# Mutating a nanobody against an RNA-binding S4 domain protein

The target was an RNA-binding S4 domain protein from Acidobacteriota.

Target sequence: MRLDLFLKKVLIIKRRTLSQELIKSGRVFVNGSIAKPGKDIKEGDIIIFPLRKKKLTIKVKQIPKGNVKKGDELNYYEVLKEENIDE

Starting nanobody, numbered sequentially rather than by an antibody scheme: DVQLVESGGGLVQAGGSLGLSCAASGTISSINVMGWYRQAPGKQREMVATSASNGITIYADSAKGRFTISRDNAKNTVYLQMNSLKPEDTAVYYCNYLGAITRYNSADYWGQGTQVTVSS

Folding the sequences together gives this model.
């Protein structure tokens, strides 16, 4: 599944276009490499990205096959770390 | 830790050209992204162009065809050549360095910014 779609599907980002803008900013890593919006995401991948005023590190648990219900999103990823960003 | 030294800003007439330079020093990761962001008064900081250590280059739509980012990996330096400048390009231009430390950690550094002013 594309990275930009994954972040939208698991309810991290509301719109796919906002997900693409985030990734295109050059501030998203997948497994220690700079990500593109079309990066293929799989189970076990580590994603580092800024969201709001925080830097999040997540591990992909599973790829969604359909719509994800609010409240179920943590079936799909684990939050390993949250760090506050100083601007 | 990484220090960034920017140079090349200034005042230029519309239609003119200007070159920016940013040299990184200190503990430089082999996997990094360096680039240029800008902030006009009353606006949010926006990406202009980035150059990754793996050769990936990204331009904002507003920069495509007019601006060229390049890098010298031996000097850990990134350059932005700005041609066909418009008054709308007036902003403080910031150098940014983002390096992967491990698969679980990254480091982010910003320059102090250099003013680019394009007069009509």
């Amino acid at each position: 599944m594309r990275l930009d779609l994954f972040l939208k599907k698991v309810l991290i980002i509301k719109r796919r276009t906002l997900s693409q803008e985030l990734i295109k900013s050059g501030r998203v890593f997948v497994n220690g490499s700079i990500a593109k919006p079309g990066k293929d995401i799989k189970e076990g991948d580590i994603i580092i990205f800024p969201l709001r005023k925080k830097k999040l590190t997540i591990k992909v648990k599973q790829i969604p096959k359909g719509n994800v219900k609010k409240g179920d999103e943590l079936n799909y990823y684990e939050v390993l770390k949250e760090e506050n960003i100083d601007e | 830790d990484v220090q960034l030294v920017e140079s090349g800003g200034g005042l230029v007439q519309a239609g003119g050209s200007l070159g920016l330079s940013c040299a990184a020093s200190g503990t430089i990761s082999s996997i990094n992204v360096m680039g240029w962001y800008r902030q006009a008064p009353g606006k949010q900081r926006e990406m202009v162009a980035t150059s990754a250590s793996n050769g990936i280059t990204i331009y904002a739509d507003s920069a495509k065809g007019r601006f060229t980012i390049s890098r010298d990996n031996a000097k850990n330096t990134v350059y932005l050549q700005m041609n066909s400048l418009k008054p709308e390009d007036t902003a403080v231009y910031y150098c940014n360095y983002l390096g992967a430390i491990t698969r679980y950690n990254s480091a982010d550094y910003w320059g102090q910014g250099t003013q680019v002013t394009v007069s009509s």

All structures and binding effects described here were computed, not measured.

## 1. Leu98Phe

The binder was altered by Leu98Phe in CDR3, where leucine had rested against target Arg27 and Phe29. Its predicted grip was thereby loosened, and the starting design remained the baseline. Phenylalanine kept both partners and reached target Lys55, while binder Ser106 met target Ile48. These added contacts did not explain the loss.

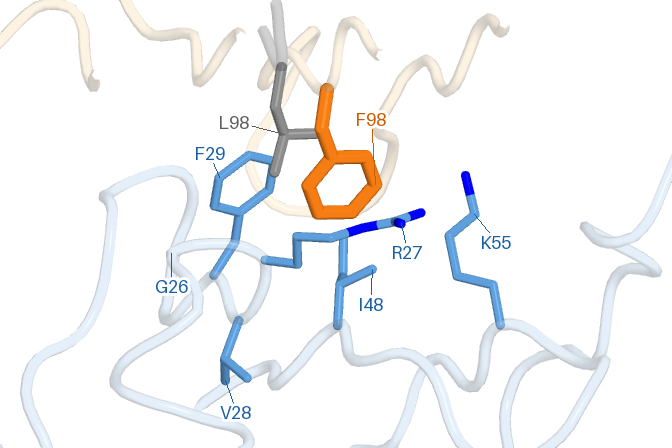
Leu98Phe near target Arg27, Phe29 and Lys55, with the old side chain gray, the new one orange and target residues blue. These views use one predicted model apiece and draw its polar contacts as dashes; a bond that most other predictions lack is treated as absent in the text.

## 2. Ile31Leu

Ile31 in CDR1, which only grazed target Gly32 and Ser33, became leucine. Benchmarked against the baseline, this candidate ranked far lower for predicted binding and was dropped. No reliable placement on the target emerged. Leucine branches farther from the backbone than isoleucine, so the mutation may have disturbed the loop's shape.

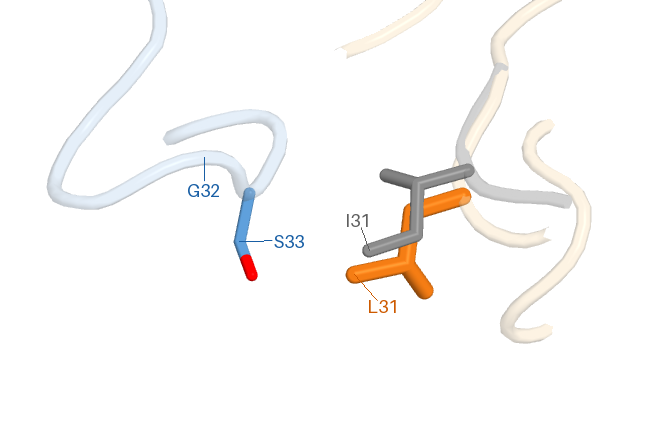
Ile31Leu near target Gly32 and Ser33.

## 3. Thr50Leu, Asn96Asp and Asn105Asp

Thr50 in CDR2 had brushed target Ser25, while Asn96 and Asn105 in CDR3 had hydrogen-bonded to target Arg27 and Lys81, respectively. Together, Thr50Leu, Asn96Asp and Asn105Asp were a predicted loss for binding and were discarded. Although aspartates might seem natural partners for those basic residues, the complex could not be modelled with confidence. No single mutation could be blamed.

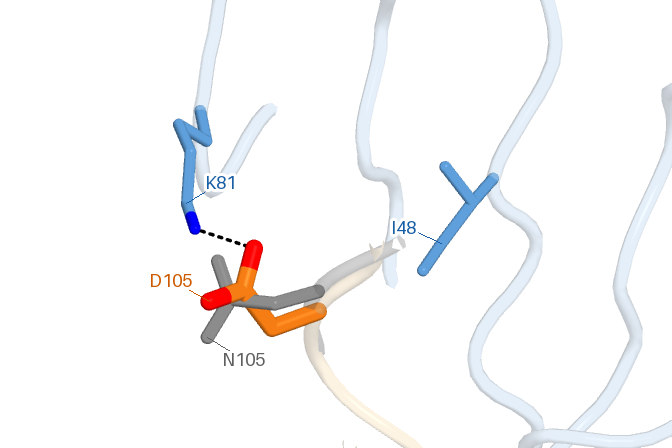
Asn105Asp near target Ile48 and Lys81.

## 4. Ser106Val

The binder was altered by Ser106Val in CDR3. Serine had lain against target Phe29 and hydrogen-bonded to target Lys55 through both side chain and backbone. The predicted grip tightened, and this candidate became the baseline.

Valine retained the Phe29 contact and the backbone bond, and added packing against target Ile48. Covering this hydrophobic patch probably outweighed losing both the serine's side-chain bond and the bond from binder Asn105 to target Lys81.

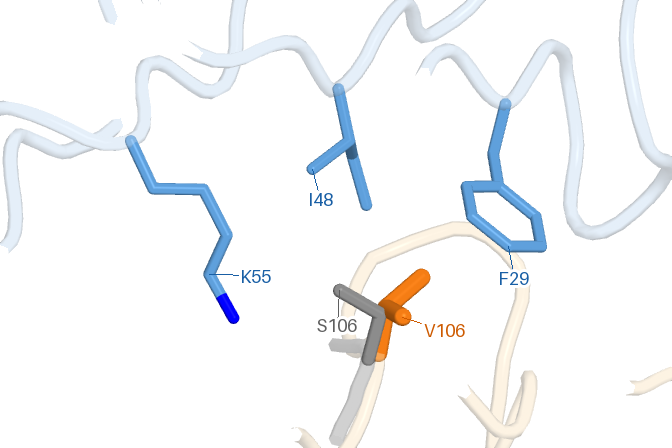
Ser106Val near target Phe29, Ile48 and Lys55.

## 5. Leu98Phe with Val106 in place

Leu98, still lying against target Arg27 and Phe29, was again changed to phenylalanine. Against the new baseline, the candidate ranked lower for predicted binding and was set aside. The ring found no new partners, although binder Ile58 settled against target Ser25. The extra bulk may have fitted poorly in these surroundings.

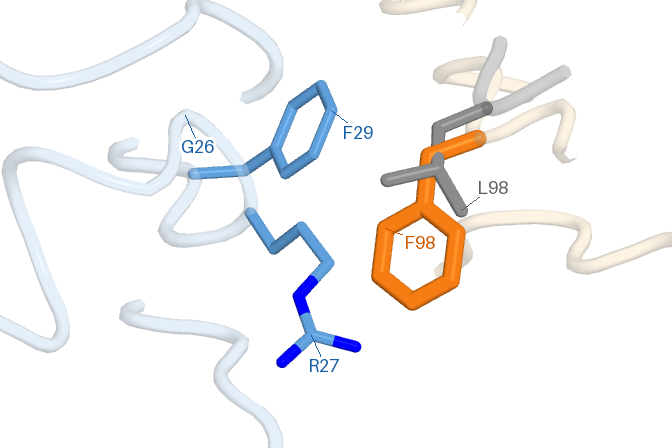
Leu98Phe near target Gly26, Arg27 and Phe29.

## 6. Asn32Ile

Asn32 in CDR1 made only glancing contact with target Ile34. By prediction, Asn32Ile was a large loss for binding, so the baseline stood. The candidate had no dependable binding position. Asparagine often supports loop conformations that branched side chains disfavor, which could matter more than its slight contact.

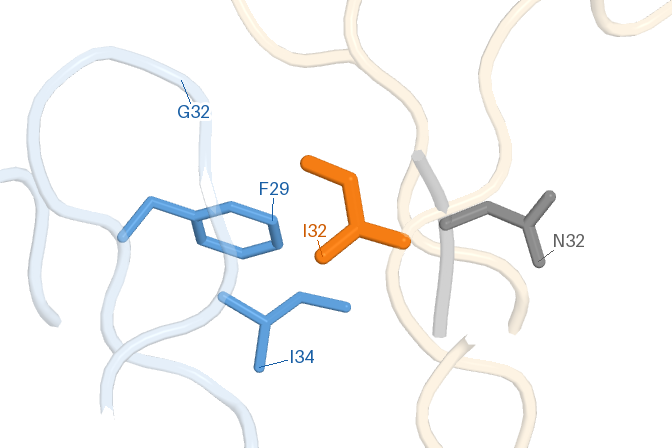
Asn32Ile, laid onto the earlier design's pose, near target Phe29, Gly32 and Ile34.

## 7. Asn54Asp

The binder was altered by Asn54Asp in CDR2, at another residue that just skimmed target Ile34. Its predicted grip weakened sharply, and the mutation was dropped. No convincing complex was obtained. Since the two side chains are similar in shape, the negative charge beside a hydrophobic residue was a plausible cause.

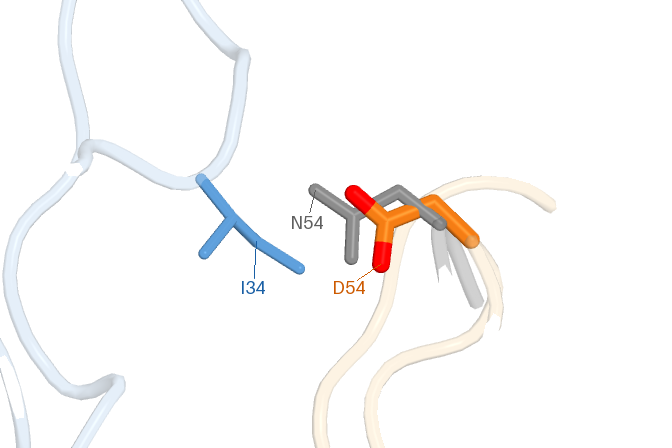
Asn54Asp near target Ile34.

## 8. Thr50Ile, Arg103Val and Val106Ile

Thr50 had brushed target Ser25, and Val106 had covered target Phe29 and Ile48. Arg103 in CDR3 had lain against target Asn31, hydrogen-bonding to it and to the backbone of target Gly44. With Thr50Ile, Arg103Val and Val106Ile, the candidate ranked about level with the baseline for predicted binding and was not adopted.

Ile50 met target Gly26, Ile106 preserved valine's contacts, and Val103 touched target Asn31 and Gly32 without arginine's hydrogen bonds. Binder Tyr37 engaged target Arg27, while binder Ala100 left target Phe29. Gains and losses may have cancelled.

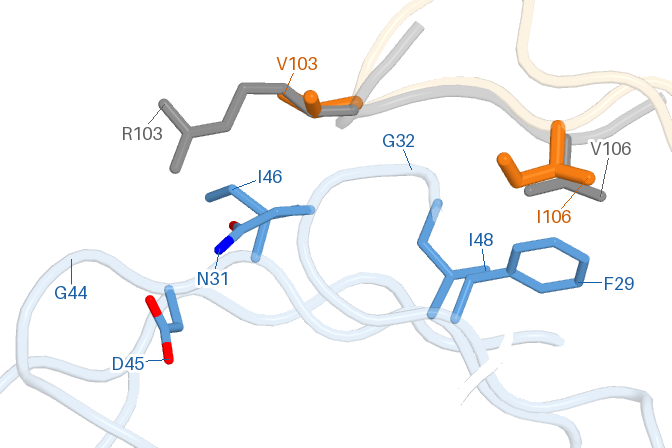
Arg103Val and Val106Ile near target Phe29, Asn31, Gly32, Gly44 and Ile48.

## 9. Arg103Pro

Arg103, with its hydrogen bonds to target Asn31 and Gly44, was replaced by proline. The mutation was a computed loss for binding and was not kept. Proline still touched Asn31 but formed neither bond, and new contacts from binder Tyr37 and Ile58 apparently did not compensate. Valine had also lacked those bonds, so proline's backbone constraint may have contributed.

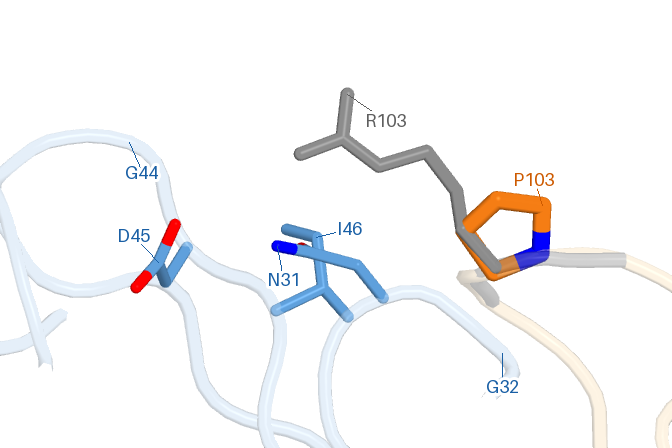
Arg103Pro near target Asn31, Gly32 and Gly44.

## 10. Val106Arg

The binder was altered by Val106Arg, at the residue covering target Phe29 and Ile48. Its predicted grip was greatly loosened, and valine stayed. The binder could no longer be placed reliably. A long, positively charged side chain probably suited neither the hydrophobic patch nor neighboring target Lys55.

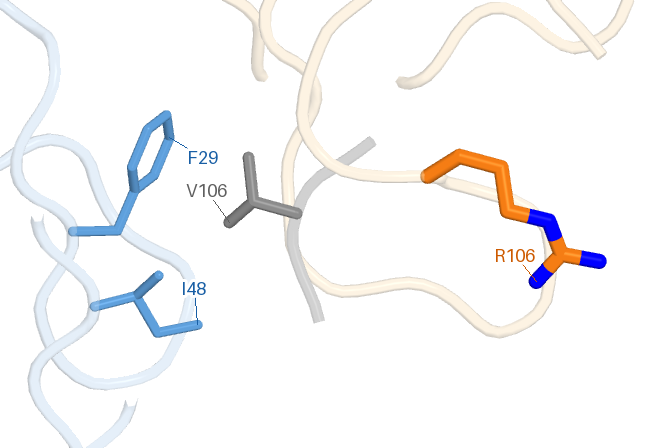
Val106Arg, laid onto the earlier design's pose, near target Phe29 and Ile48.

## 11. Asn32Val

Asn32, at the fringe of target Ile34, was next changed to valine. Compared with the baseline, this candidate ranked far lower for predicted binding and was discarded. As with isoleucine, its placement was uncertain. Both replacements are hydrophobic and branch close to the backbone, suggesting that the loop needed asparagine's polarity or conformational freedom.

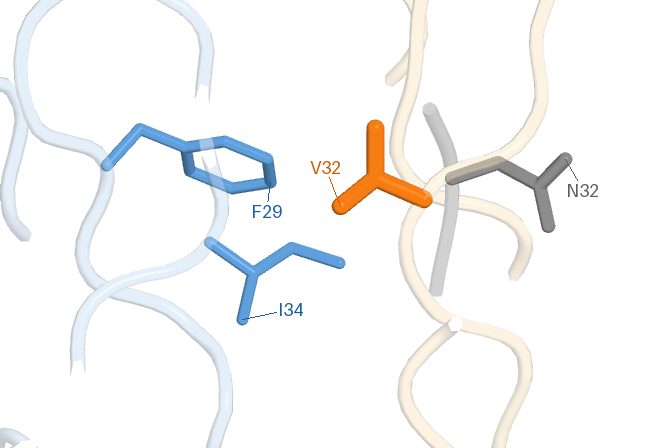
Asn32Val, laid onto the earlier design's pose, near target Phe29 and Ile34.

## 12. Ile31Leu, Ala52Glu and Ile56Thr

In the baseline, Ile31 rested on target Ile34. In CDR2, Ala52 grazed that same residue and Ile56 lay against target Lys36. Combining Ile31Leu, Ala52Glu and Ile56Thr was a large predicted loss for binding, and none was retained. No trustworthy complex emerged. Ile31Leu alone had done similar damage earlier, so little could be inferred about the other two.

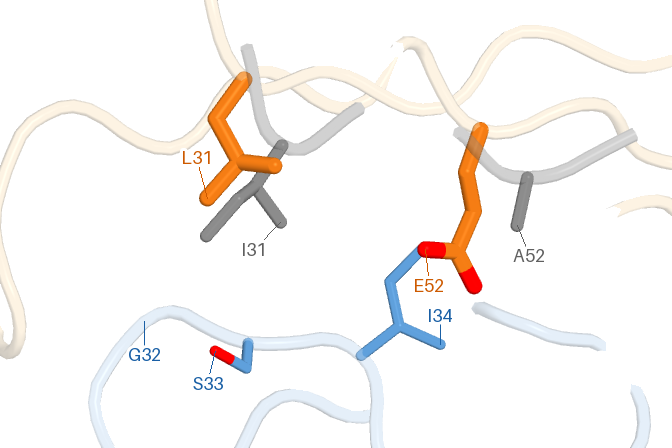
Ile31Leu and Ala52Glu near target Gly32, Ser33 and Ile34.

## 13. Tyr104Ile

The binder was altered by Tyr104Ile in CDR3. Tyrosine had spanned target Ile46 and Leu80, with its backbone hydrogen-bonded to target Lys81. The predicted grip became much weaker, so tyrosine stayed.

Isoleucine kept the backbone bond and Ile46 but lost Leu80, and new contacts from binder Tyr37, Ile58 and Asn105 did not rescue it. This surface appeared to need the reach of a broad ring, beyond hydrophobicity alone.

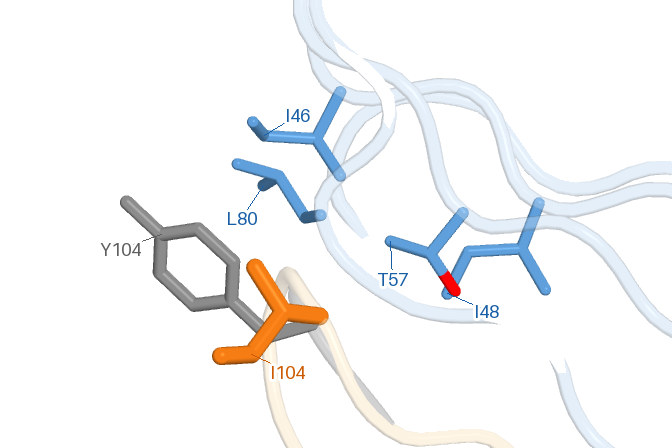
Tyr104Ile near target Ile46, Ile48 and Leu80.

## 14. Val33Thr

Val33 in CDR1, which had rested on target Ile34, became threonine. Benchmarked against the baseline, the candidate ranked higher for predicted binding and replaced it.

Threonine lay against target Gly26 and hydrogen-bonded to its backbone. Binder Thr50 also bonded to the backbone of target Ser25, and binder Ile58 packed against that serine. Exchanging a methyl group for a hydroxyl probably satisfied an exposed backbone group without adding bulk.

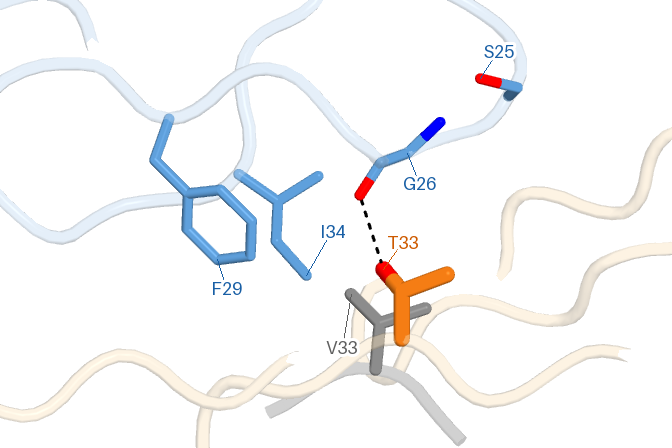
Val33Thr near target Ser25, Gly26 and Ile34.

## 15. Ile56Arg

Ile56 now made only faint contact with target Lys24 and Lys36. Ile56Arg was a predicted gain for binding and joined the baseline.

Arginine lay along target Lys24 and hydrogen-bonded to the backbones of target Ile23, Lys24 and Ala35, while binder Trp110 met target Ile85. Backbone carbonyls at the end of a helix can welcome such a donor, although simply removing a poorly buried hydrophobic group may also have helped.

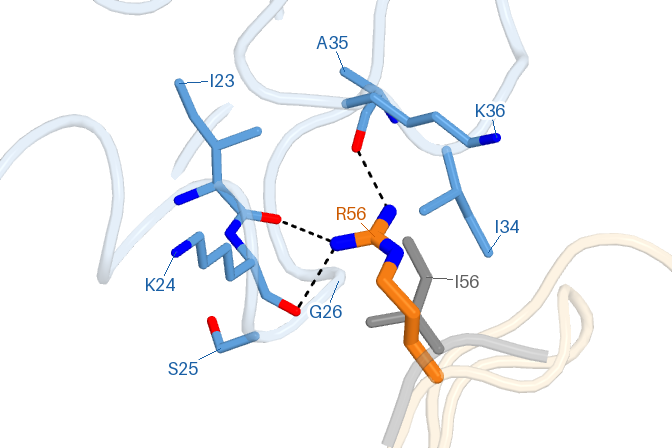
Ile56Arg near target Ile23, Lys24, Ala35 and Lys36.

## 16. Asp108Ser

The binder was altered by Asp108Ser in CDR3. Aspartate only skirted target Lys55 and Ile85 in the baseline, though it had originally formed a salt bridge with target Arg27. The predicted grip loosened greatly, and aspartate was retained.

The binder adopted a different pose, leaving Ser108 just touching target Glu21 and Ser25. The negative charge may have helped orient CDR3 toward the target's basic residues.

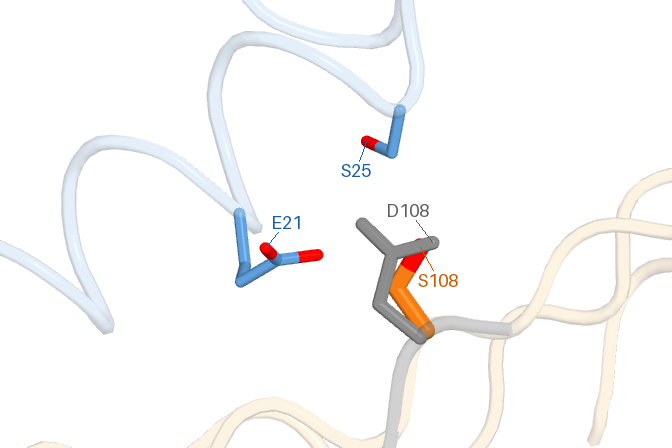
Asp108Ser near target Glu21 and Ser25, with the old binder laid onto the new pose.

## 17. Arg56Ser

Arg56, hydrogen-bonded to the backbones of target Ile23, Lys24 and Ala35, was shortened to serine. The candidate ranked about equally with the baseline for predicted binding, and arginine was carried forward.

Serine scarcely reached target Lys24, and binder Trp110 left target Ile85. However, binder Ala52 and Asn54 closed onto target Ile34, and binder Asn105 bonded to target Lys81. Arginine's bonds therefore seemed dispensable, perhaps because other contacts compensated.

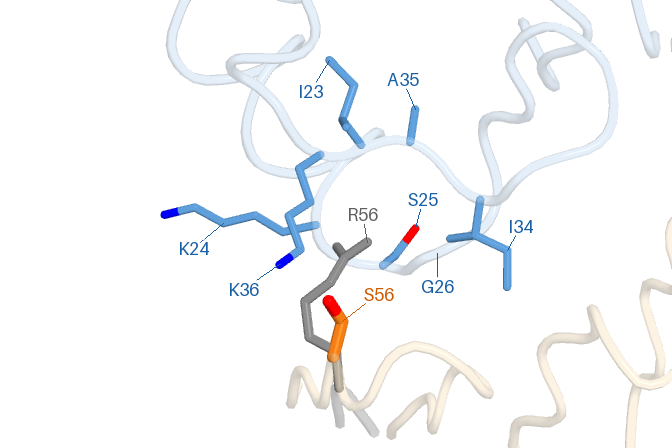
Arg56Ser near target Ile23, Lys24, Ile34 and Ala35.

## 18. Ile58Tyr, Leu98Phe and Ala100Val

Ile58 in CDR2 had touched target Lys24 and Ser25. In CDR3, Leu98 had touched target Arg27 and Phe29, and Ala100 had touched target Phe29 and Gly32. Together, Ile58Tyr, Leu98Phe and Ala100Val were a predicted gain for binding and formed the new baseline.

Each position kept its partners, with Tyr58 adding target Glu21 and Phe98 adding target Pro50. Binder Tyr37, Met47 and Thr50 gained contacts, while binder Ile31 and Arg56 lost some packing. Larger side chains plausibly filled the interface better, but none could be credited individually. Leu98Phe, twice unfavorable alone, may have been helped by its new surroundings or offset by its companions.

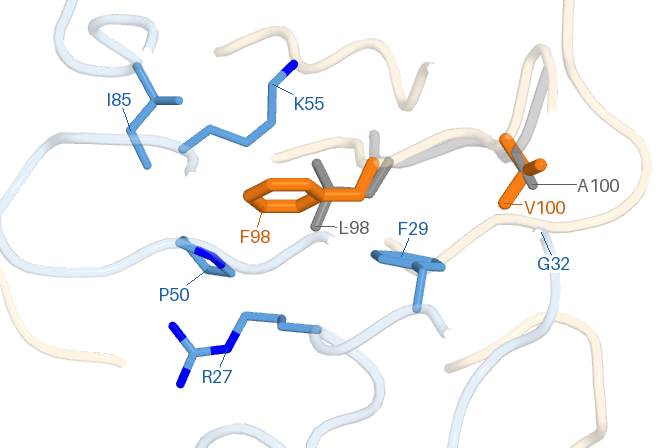
Leu98Phe and Ala100Val near target Arg27, Phe29, Gly32 and Pro50.

## The final design

The best design carried Val33Thr, Ile56Arg, Ile58Tyr, Leu98Phe, Ala100Val and Ser106Val. It ranked far above the start for predicted binding, and its interface was modelled with confidence.

Final sequence: DVQLVESGGGLVQAGGSLGLSCAASGTISSINTMGWYRQAPGKQREMVATSASNGRTYYADSAKGRFTISRDNAKNTVYLQMNSLKPEDTAVYYCNYFGVITRYNVADYWGQGTQVTVSS

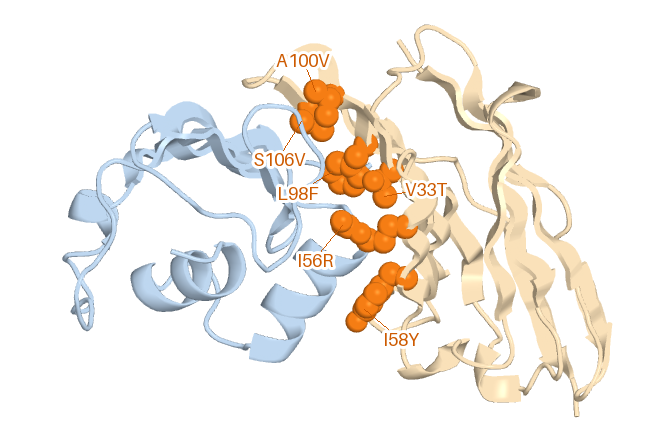
The final complex, with the target pale blue, the binder pale orange and side chains that differ from the start as orange spheres.

## What the predictions favored

The predictions favored hydrophobic CDR3 side chains over the target's strands: a compact, branched residue at binder position 106 against target Phe29 and Ile48, and tyrosine at 104 spanning target Ile46 and Leu80. Binder Tyr58, Phe98 and Val100 extended the packing, but were supported only as a group.

Polar residues were favored around this core. Binder Thr33 and Thr50 bonded to the target backbone at Gly26 and Ser25, and binder Arg103 to target Asn31 and Gly44. Binder position 56 accepted arginine or serine. In the final model, binder Asp108 formed a salt bridge with target Lys55, while the framework contributed Tyr37 against target Arg27 and Arg45 paired with target Asp86.

The predictions argued against binder arginine at 106, isoleucine at 104, proline at 103 and removal of the acid at 108. They also favored leaving binder Ile31, Asn32 and Asn54 alone: these residues touched the target only lightly, yet every replacement tried was costly.